The target is a polysaccharide pyruvyl transferase family protein from Dermatophilus congolensis.

Target sequence: MALRGELTREQCGSPHVEALGDPGLLLAEYISRQPKRWDVGLVPHYVHVGDSDLTRLLQSASQTVTVVNVQSDPLRVARHIAACRTIITTSLHGLIVADSLGIPALWLRMPRALSGGDFKFRDHESVVRPSRPRGMDIRDVESMAHAVSVARRANAQRVEHAIGAIKRSGRMILDVTRHETASLPRAIMRSVMS

Starting minibinder sequence: SKFEKALAKLSKELEKLYDKYEAVAGTPKGKAGAKKFLTKFQKKRQKFLKKFPNLTPEERKALDDVLNLADFQFQVVKSLANQ

Modelled complex:
Amino acid sequence: MALRGELTREQCGSPHVEALGDPGLLLAEYISRQPKRWDVGLVPHYVHVGDSDLTRLLQSASQTVTVVNVQSDPLRVARHIAACRTIITTSLHGLIVADSLGIPALWLRMPRALSGGDFKFRDHESVVRPSRPRGMDIRDVESMAHAVSVARRANAQRVEHAIGAIKRSGRMILDVTRHETASLPRAIMRSVMS
Amino acid sequence: SKFEKALAKLSKELEKLYDKYEAVAGTPKGKAGAKKFLTKFQKKRQKFLKKFPNLTPEERKALDDVLNLADFQFQVVKSLANQ
Repeated sequence: MALRGELTREQCGSPHVEALGDPGLLLAEYISRQPKRWDVGLVPHYVHVGDSDLTRLLQSASQTVTVVNVQSDPLRVARHIAACRTIITTSLHGLIVADSLGIPALWLRMPRALSGGDFKFRDHESVVRPSRPRGMDIRDVESMAHAVSVARRANAQRVEHAIGAIKRSGRMILDVTRHETASLPRAIMRSVMS
Repeated sequence: SKFEKALAKLSKELEKLYDKYEAVAGTPKGKAGAKKFLTKFQKKRQKFLKKFPNLTPEERKALDDVLNLADFQFQVVKSLANQ
């Protein structure tokens, strides 16, 4: 049995599990190293598109910025994020891919809450354990420079451990799905996005 | 489904359009060309709507999510290029 994180495990009655971690953490293994092209990758959840606080943050940027479309092909998303020095995200997907790649990230709490609030973010954080908490209300973010200054990498050893455990657990999943036509990267991305 | 395949195709077309615009947006050519990219976006939107005149609420939401994100990407790059 594999669960996304410790908070989910607690909700399930704290069962013994073979793996804790989001399968999206495996995405880094499916792309080549990318030269850095942007200082900042913004990864908005689509319900936050057009938010005035996001617009204010973007207008404060002296850094080079790109906007990542999480509805893109999974490997394209991963390569796009890989070309960024720092990730600022309102999407859980953006945080997971950044952590897979060892890129500093900050996730933003937006006035318009996502379904389930920040539970999924805190659940992921329980596995990858950055040195300092990375969740921040966008109204407390003074500028893009401020956001970059507080962005942090996930704990590399924790990420590596989670990936190893998912792979051991994912062997059973692959055996069940071996007749599917979808590649493993696409299957991982569908799991994360649902 | 026919809708899902068409939406995926539209999304890829908008990604290509965005990539072309992002590559030149900081140059005089890109600044002068912003209207051209917006016009192409609106044409792709209208062509899709003509092909699917009777979308369910769920299909309409999925389409709007794709279009709104693509528009946001264009507006961000345009805004930063004009700073």

All structures and outcomes described here were computed by a model, and none was measured in an experiment.

## Design 1: Leu69Asn/Phe72Ile/Ser79Tyr

The first mutations fell in the binder's third helix. Leu69 had packed against the target's Val49 and Asn69, Phe72 lay among its Leu42, Pro44, Val49, Leu58 and Val67, and Ser79 only grazed its Gln59.

This design ranked far worse than the starting sequence, which remained the incumbent, or best so far. The model could not place it reliably. Isoleucine may have filled the greasy patch less well than a phenyl ring, though the other mutations could also have been responsible.

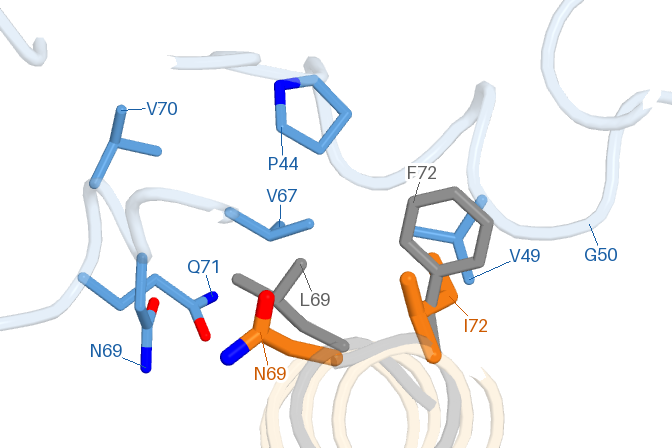
Phe72Ile and Leu69Asn laid onto the earlier pose near target Pro44, Val49 and Asn69, with old side chains gray, new ones orange and target residues blue. The close-ups each come from a single predicted structure, whose polar contacts are dashed; some don't hold up in repeat predictions, and the text doesn't count them.

## Design 2: Ser1Asn/Glu15Gln/Asn68Leu

Glu15, in the binder's first helix, had hydrogen-bonded to target Ser72 and formed a salt bridge with target Arg76. Binder Ser1 made no lasting contact, and Asn68 just brushed the target's Val49.

By the model, the variant was much less likely to bind, and its pose was uncertain. Glutamine keeps glutamate's shape without its charge, so losing the salt bridge was a plausible cause.

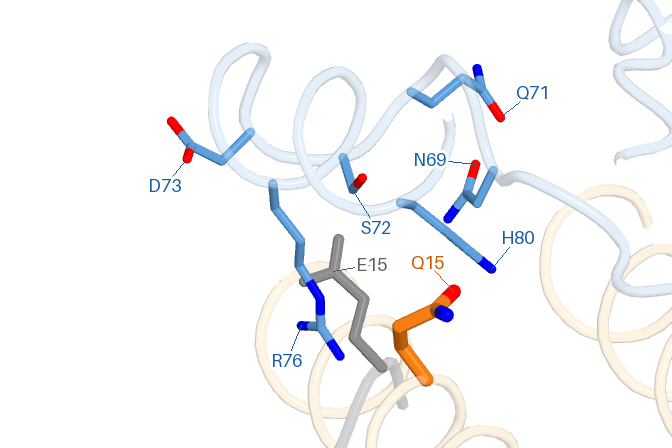
Glu15Gln beside target Ser72 and Arg76.

## Design 3: Asp65Glu/Leu69Asp/Phe72Leu

Binder Asp65 had rested against target Tyr46. It was lengthened, while Leu69 became an acid and Phe72 gave up its ring.

The result scored far below the incumbent, with no dependable pose. A charge near the target's Val49 and a smaller side chain on the hydrophobic patch could each have been costly.

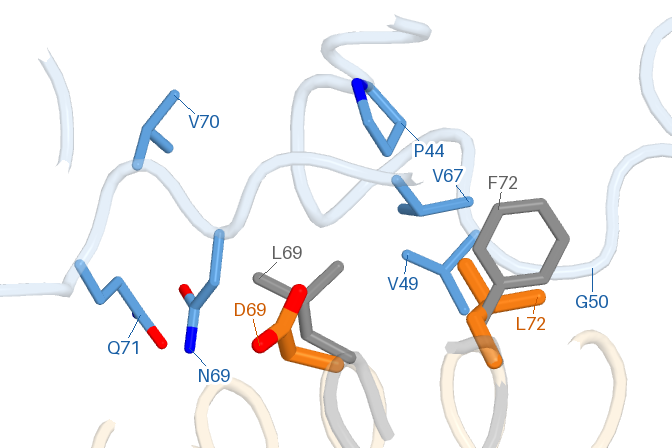
Phe72Leu and Leu69Asp laid onto the earlier pose near target Pro44, Val49 and Asn69.

## Design 4: Tyr18Gly/Glu22Ile/Phe72Leu

Phe72Leu returned with two first-helix mutations. Binder Tyr18 had lightly touched the target's Thr66 and Val67, while Glu22 packed on its Trp38 and hydrogen-bonded to Thr66.

Together they were expected to reduce affinity sharply, and no clear binding mode emerged. Isoleucine's side chain cannot hydrogen-bond and glycine tends to destabilize helices, so the loss could not be pinned on position 72.

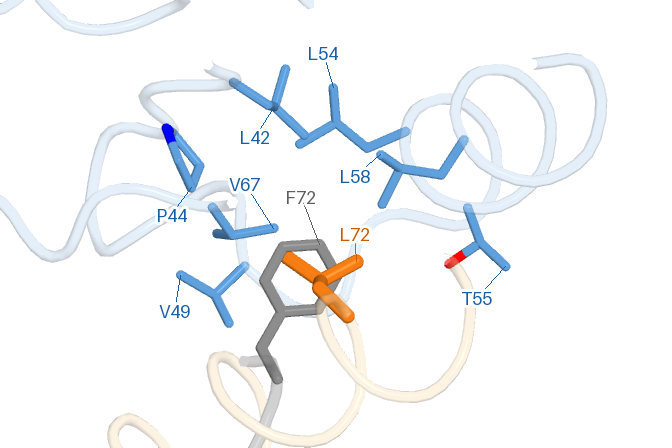
Phe72Leu among target Leu42, Pro44, Val49, Leu58 and Val67.

## Design 5: Glu22His

This single mutation replaced the binder glutamate that touched target Trp38 and Thr66.

It ranked worse than the incumbent and was dropped. Histidine can both stack and hydrogen-bond, but without a trustworthy pose there were no contacts to explain the decline.

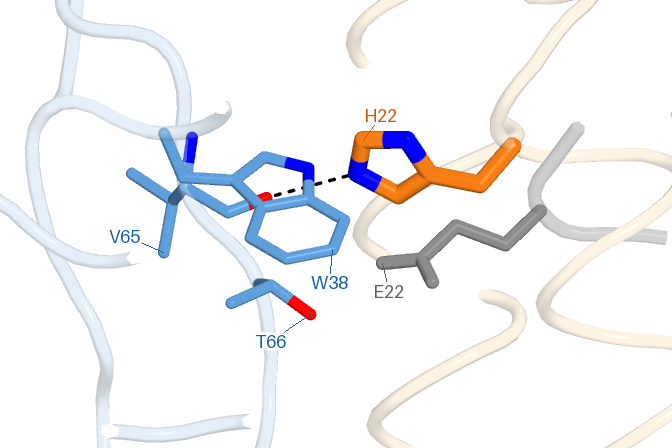
Glu22His near target Trp38, Val65 and Thr66.

## Design 6: Ser11Ile/Leu69Lys/Leu80Ile

Binder Ser11 had sat at the fringe of the target's Asn69 and Gln71. Leu69 packed on target Val49 and Asn69, and Leu80 on target Val65.

The model judged this combination far less likely to bind and left its placement unresolved. Isoleucine at 11 offered the nearby amides no polar partner, and lysine at 69 may have been awkward to bury.

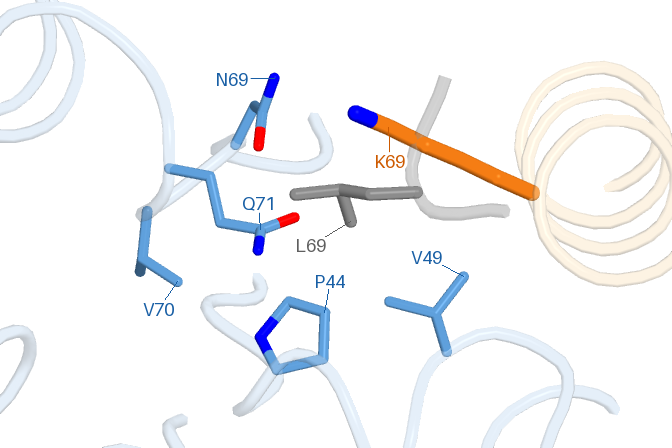
Leu69Lys near target Val49, Asn69 and Gln71.

## Design 7: Glu15Asp/Asp19Lys/Val76Ile

Both Glu15 and Asp19 of the binder had formed salt bridges with target Arg76. Binder Val76, over on the third helix, packed against the target's Leu58 and Val67.

The design fell far below the incumbent and had no reliable pose. Shortening one acid and reversing the charge of the other probably spoiled the pairing with the arginine.

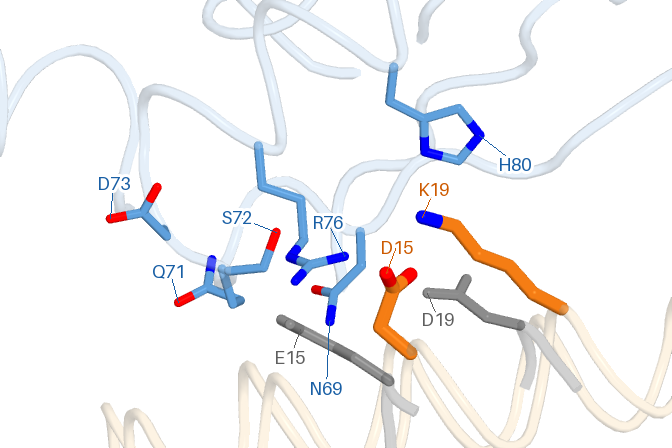
Glu15Asp and Asp19Lys near target Ser72 and Arg76.

## Design 8: Glu22Arg/Leu69Gln/Phe72Leu

These mutations changed the binder's contacts with target Trp38 and Thr66 (Glu22), Val49 and Asn69 (Leu69), and the hydrophobic patch (Phe72).

They were expected to reduce affinity, so the starting sequence stayed in place. The pose was again uncertain. Every design carrying Phe72Leu had lost, which suggested that the ring mattered, although that mutation was never tested alone.

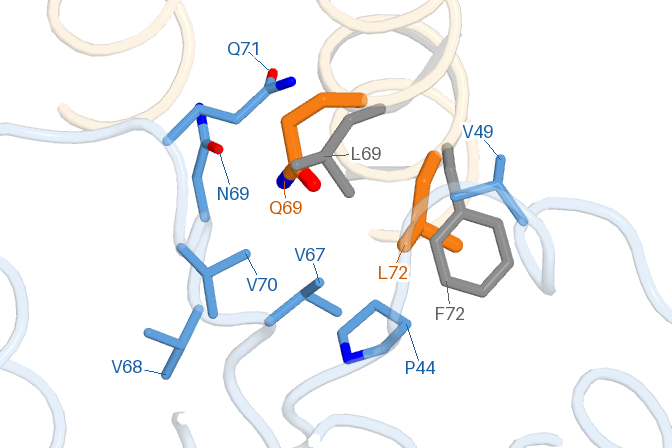
Phe72Leu and Leu69Gln laid onto the earlier pose near target Val49, Val67 and Asn69.

## Design 9: Ser11Asn/Asp65Asn/Leu69Gln

Amide side chains went into three binder positions. Ser11 had hardly reached the target's Asn69 and Gln71, Asp65 lay on its Tyr46, and Leu69 packed on its Val49 and Asn69.

This design ranked far better and became the incumbent. Asn11 hydrogen-bonded to target Asn69 and the backbone of Gln71. Gln69 bonded to the backbone of target Val68 while packing on Asn69, and Asn65 stayed against Tyr46. Binder Leu80 lost its contact with target Val65.

Amides both donate and accept hydrogen bonds, which probably suited this polar stretch, where a target strand runs into a loop. No single mutation could be credited, but Leu69Gln's earlier loss evidently depended on its companions.

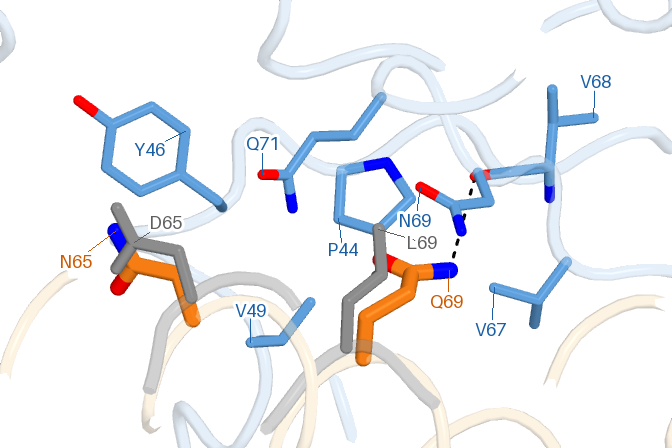
Leu69Gln and Asp65Asn near target Tyr46, Val68 and Asn69.

## Design 10: Asn11Lys

In the new incumbent, binder Asn11 had hydrogen-bonded to target Asn69 and the Gln71 backbone. Here it alone was changed.

Lysine made binding much less likely, by the model, and the pose became unreliable. Its long, positive side chain can only donate hydrogen bonds, so it probably could not stand in for the compact amide.

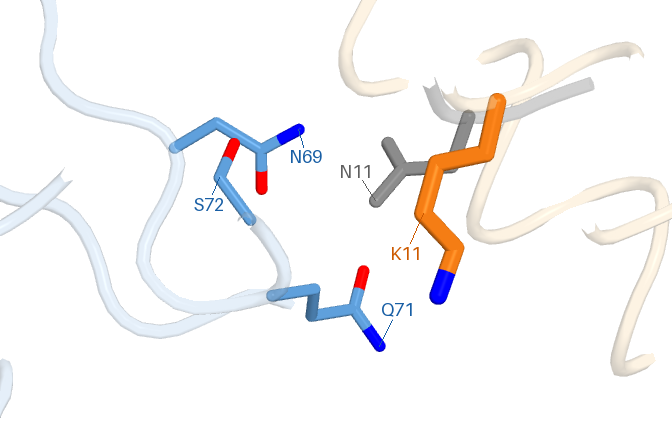
Asn11Lys beside target Asn69, Gln71 and Ser72.

## Design 11: Glu22His

The mutation from design 5 was now made alongside the three amides. Binder Glu22 still packed on target Trp38 and hydrogen-bonded to Thr66.

This time it scored above the incumbent and was carried forward. His22 kept the Trp38 contact and hydrogen-bonded to the backbone of target Val65. The same mutation thus had opposite effects in two backgrounds, perhaps because histidine paid off only once the amides had secured the pose.

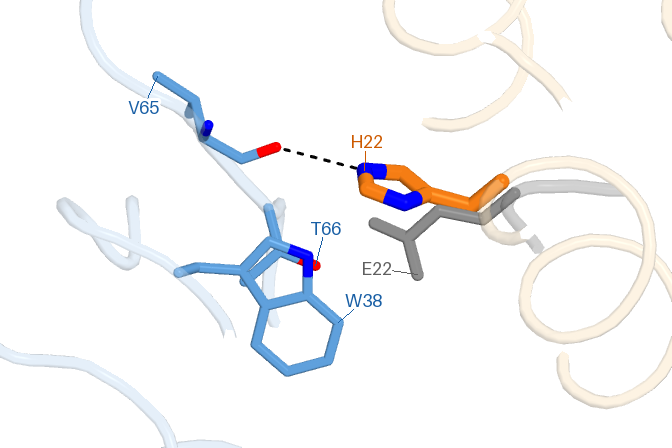
Glu22His with target Trp38, Val65 and Thr66.

## Design 12: Val76Phe

Binder Val76, about a helical turn from Phe72, had by this stage packed only against target Leu58.

Phenylalanine was expected to enhance affinity substantially, making this the new incumbent. The ring reached across the target's Leu58, Val65 and Val67. It likely buried hydrophobic surface that valine was too short to cover.

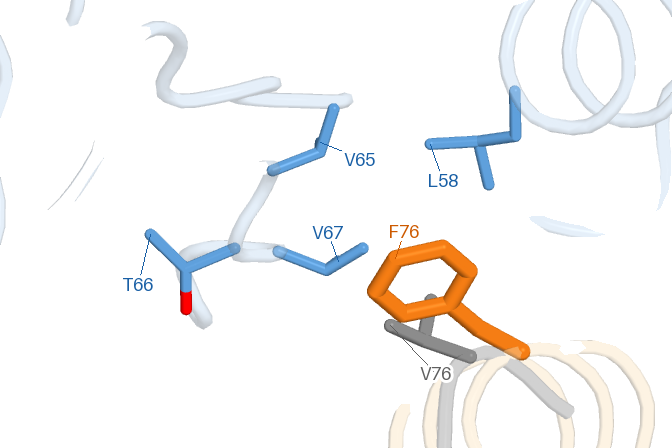
Val76Phe against target Leu58, Val65 and Val67.

## Design 13: Phe72Ser

Binder Phe72 had remained nestled among the target's Leu42, Pro44, Val49, Leu58 and Val67. Serine replaced it, with no other change.

The variant ranked far worse and could not be docked with confidence. A small hydroxyl side chain presumably left the patch unfilled. This isolated the importance of position 72, which the earlier combinations had only suggested.

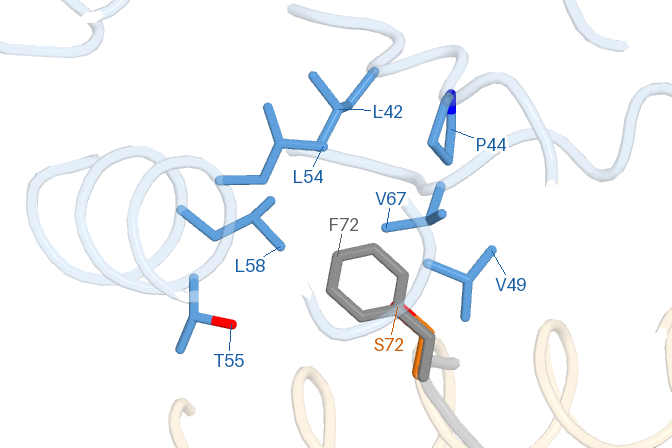
Phe72Ser amid target Leu42, Pro44, Val49, Leu58 and Val67.

## Design 14: Tyr18Trp/Asn65Asp/Gln73Gly

By now binder Tyr18 hydrogen-bonded to target Thr66 and the Val67 backbone. Gln73 also bonded to that backbone and packed on Val67, while Asn65 lay on target Tyr46 and used its own backbone to bond to Gln71.

Predicted affinity dropped steeply, and no convincing pose remained. Losing the tyrosine hydroxyl and the glutamine amide may have undone the grip on the target's strand, though the restored charge at 65 could also have contributed.

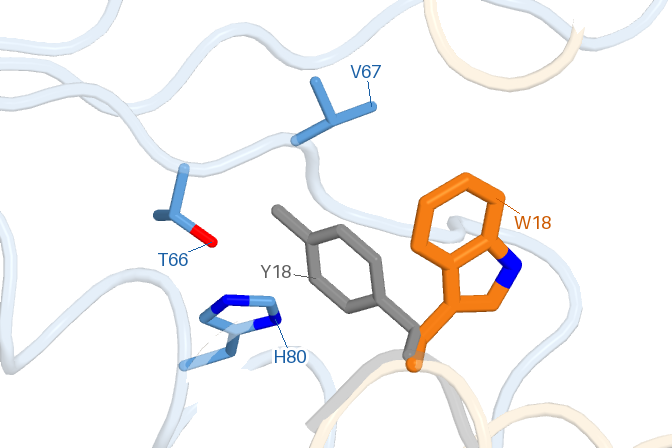
Tyr18Trp laid onto the earlier pose near target Thr66, Val67 and His80.

## Design 15: Lys2Ala/Asn11Glu/Gln69Asp

Binder Lys2 had no persistent target contact. Asn11 bonded to the target's Asn69 and Gln71 backbone, and Gln69 to its Val68 backbone.

This design scored far below the incumbent, and the binder adopted a different pose. Both new acids formed salt bridges with target Arg76, Asp69 also hydrogen-bonded to target Asn69 and Ser72, and Ala2 stayed out of contact. The new pairings apparently did not make up for the lost backbone bonds, since carboxylates cannot donate hydrogen bonds as amides do.

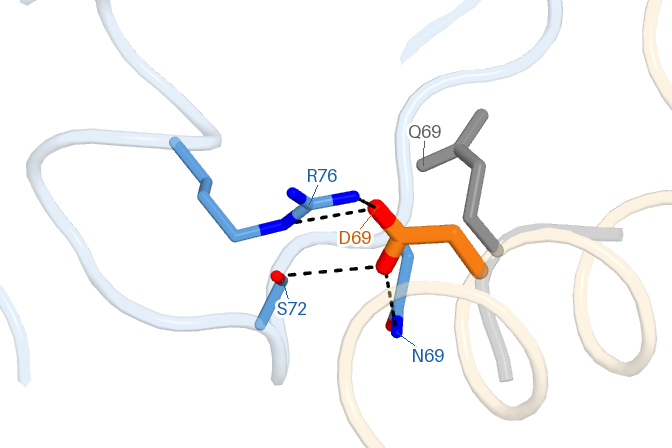
Gln69Asp near target Asn69, Ser72 and Arg76, with the old binder laid onto the new pose.

## Design 16: Glu15Leu/His22Val/Gln69Asn

Binder Glu15 had engaged the target's Asn69, Ser72 and Arg76. His22 packed on its Trp38 and Thr66 and bonded to the Val65 backbone, while Gln69 reached the Val68 backbone.

The model rated the variant much less likely to bind and gave it no firm placement. Leucine and valine could not supply the polar contacts, and asparagine may have been too short to replace glutamine.

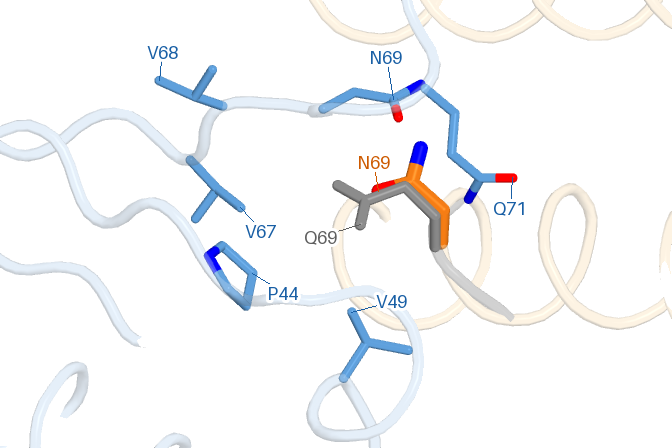
Gln69Asn laid onto the earlier pose near target Val67, Val68 and Asn69.

## Design 17: Phe76Tyr

This mutation added a hydroxyl to the binder ring that covered target Leu58, Val65 and Val67.

It ranked about level with the incumbent, which was retained. Tyr76 preserved the packing and added a hydrogen bond to the backbone of target Val65. That bond may merely have repaid the cost of taking the hydroxyl out of water.

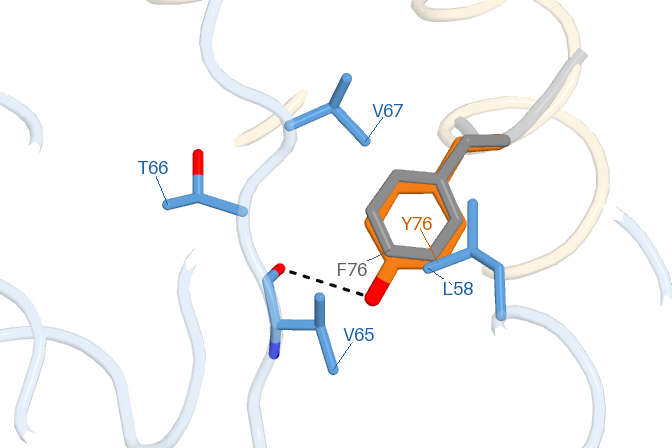
Phe76Tyr against target Leu58, Val65 and Val67.

## What the predictions favored

The best overall was design 12, carrying Ser11Asn/Glu22His/Asp65Asn/Leu69Gln/Val76Phe. It ranked far better than the start, and its interface was predicted with confidence.

Final sequence: SKFEKALAKLNKELEKLYDKYHAVAGTPKGKAGAKKFLTKFQKKRQKFLKKFPNLTPEERKALDNVLNQADFQFQFVKSLANQ

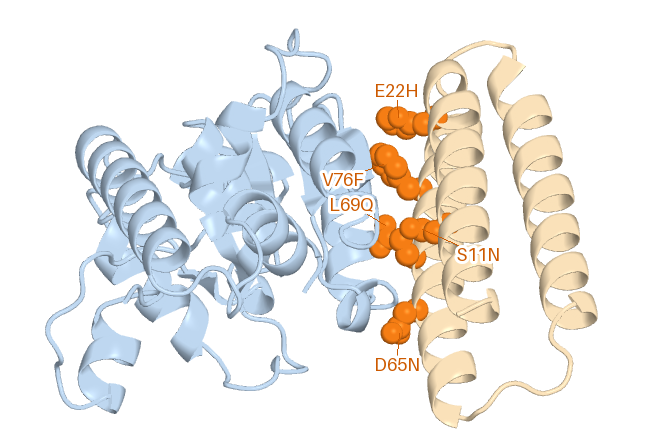
The final complex, with the target pale blue, the binder pale orange and side chains that differ from the start as orange spheres.

The predictions favored aromatic rings on the target's hydrophobic patch: phenylalanine at binder position 72, and phenylalanine or tyrosine at 76. Along the target's strand and loop from Val65 to Gln71, they favored side chains able to hydrogen-bond to its backbone, namely Asn11, Tyr18, Gln69, Gln73 and, once the new amides were present, His22. Binder Asn65 rested on target Tyr46, and the acids Glu15 and Asp19 paired with target Arg76.

The changes to avoid, by the model, were a small polar residue at binder position 72 and lysine at 11. With less certainty, because they came in combinations, the predictions also disfavored aliphatic residues at 72, charges at 69, an acid at 11, removing the acids at 15 and 19, and stripping the hydrogen-bonding groups from 18, 22 and 73.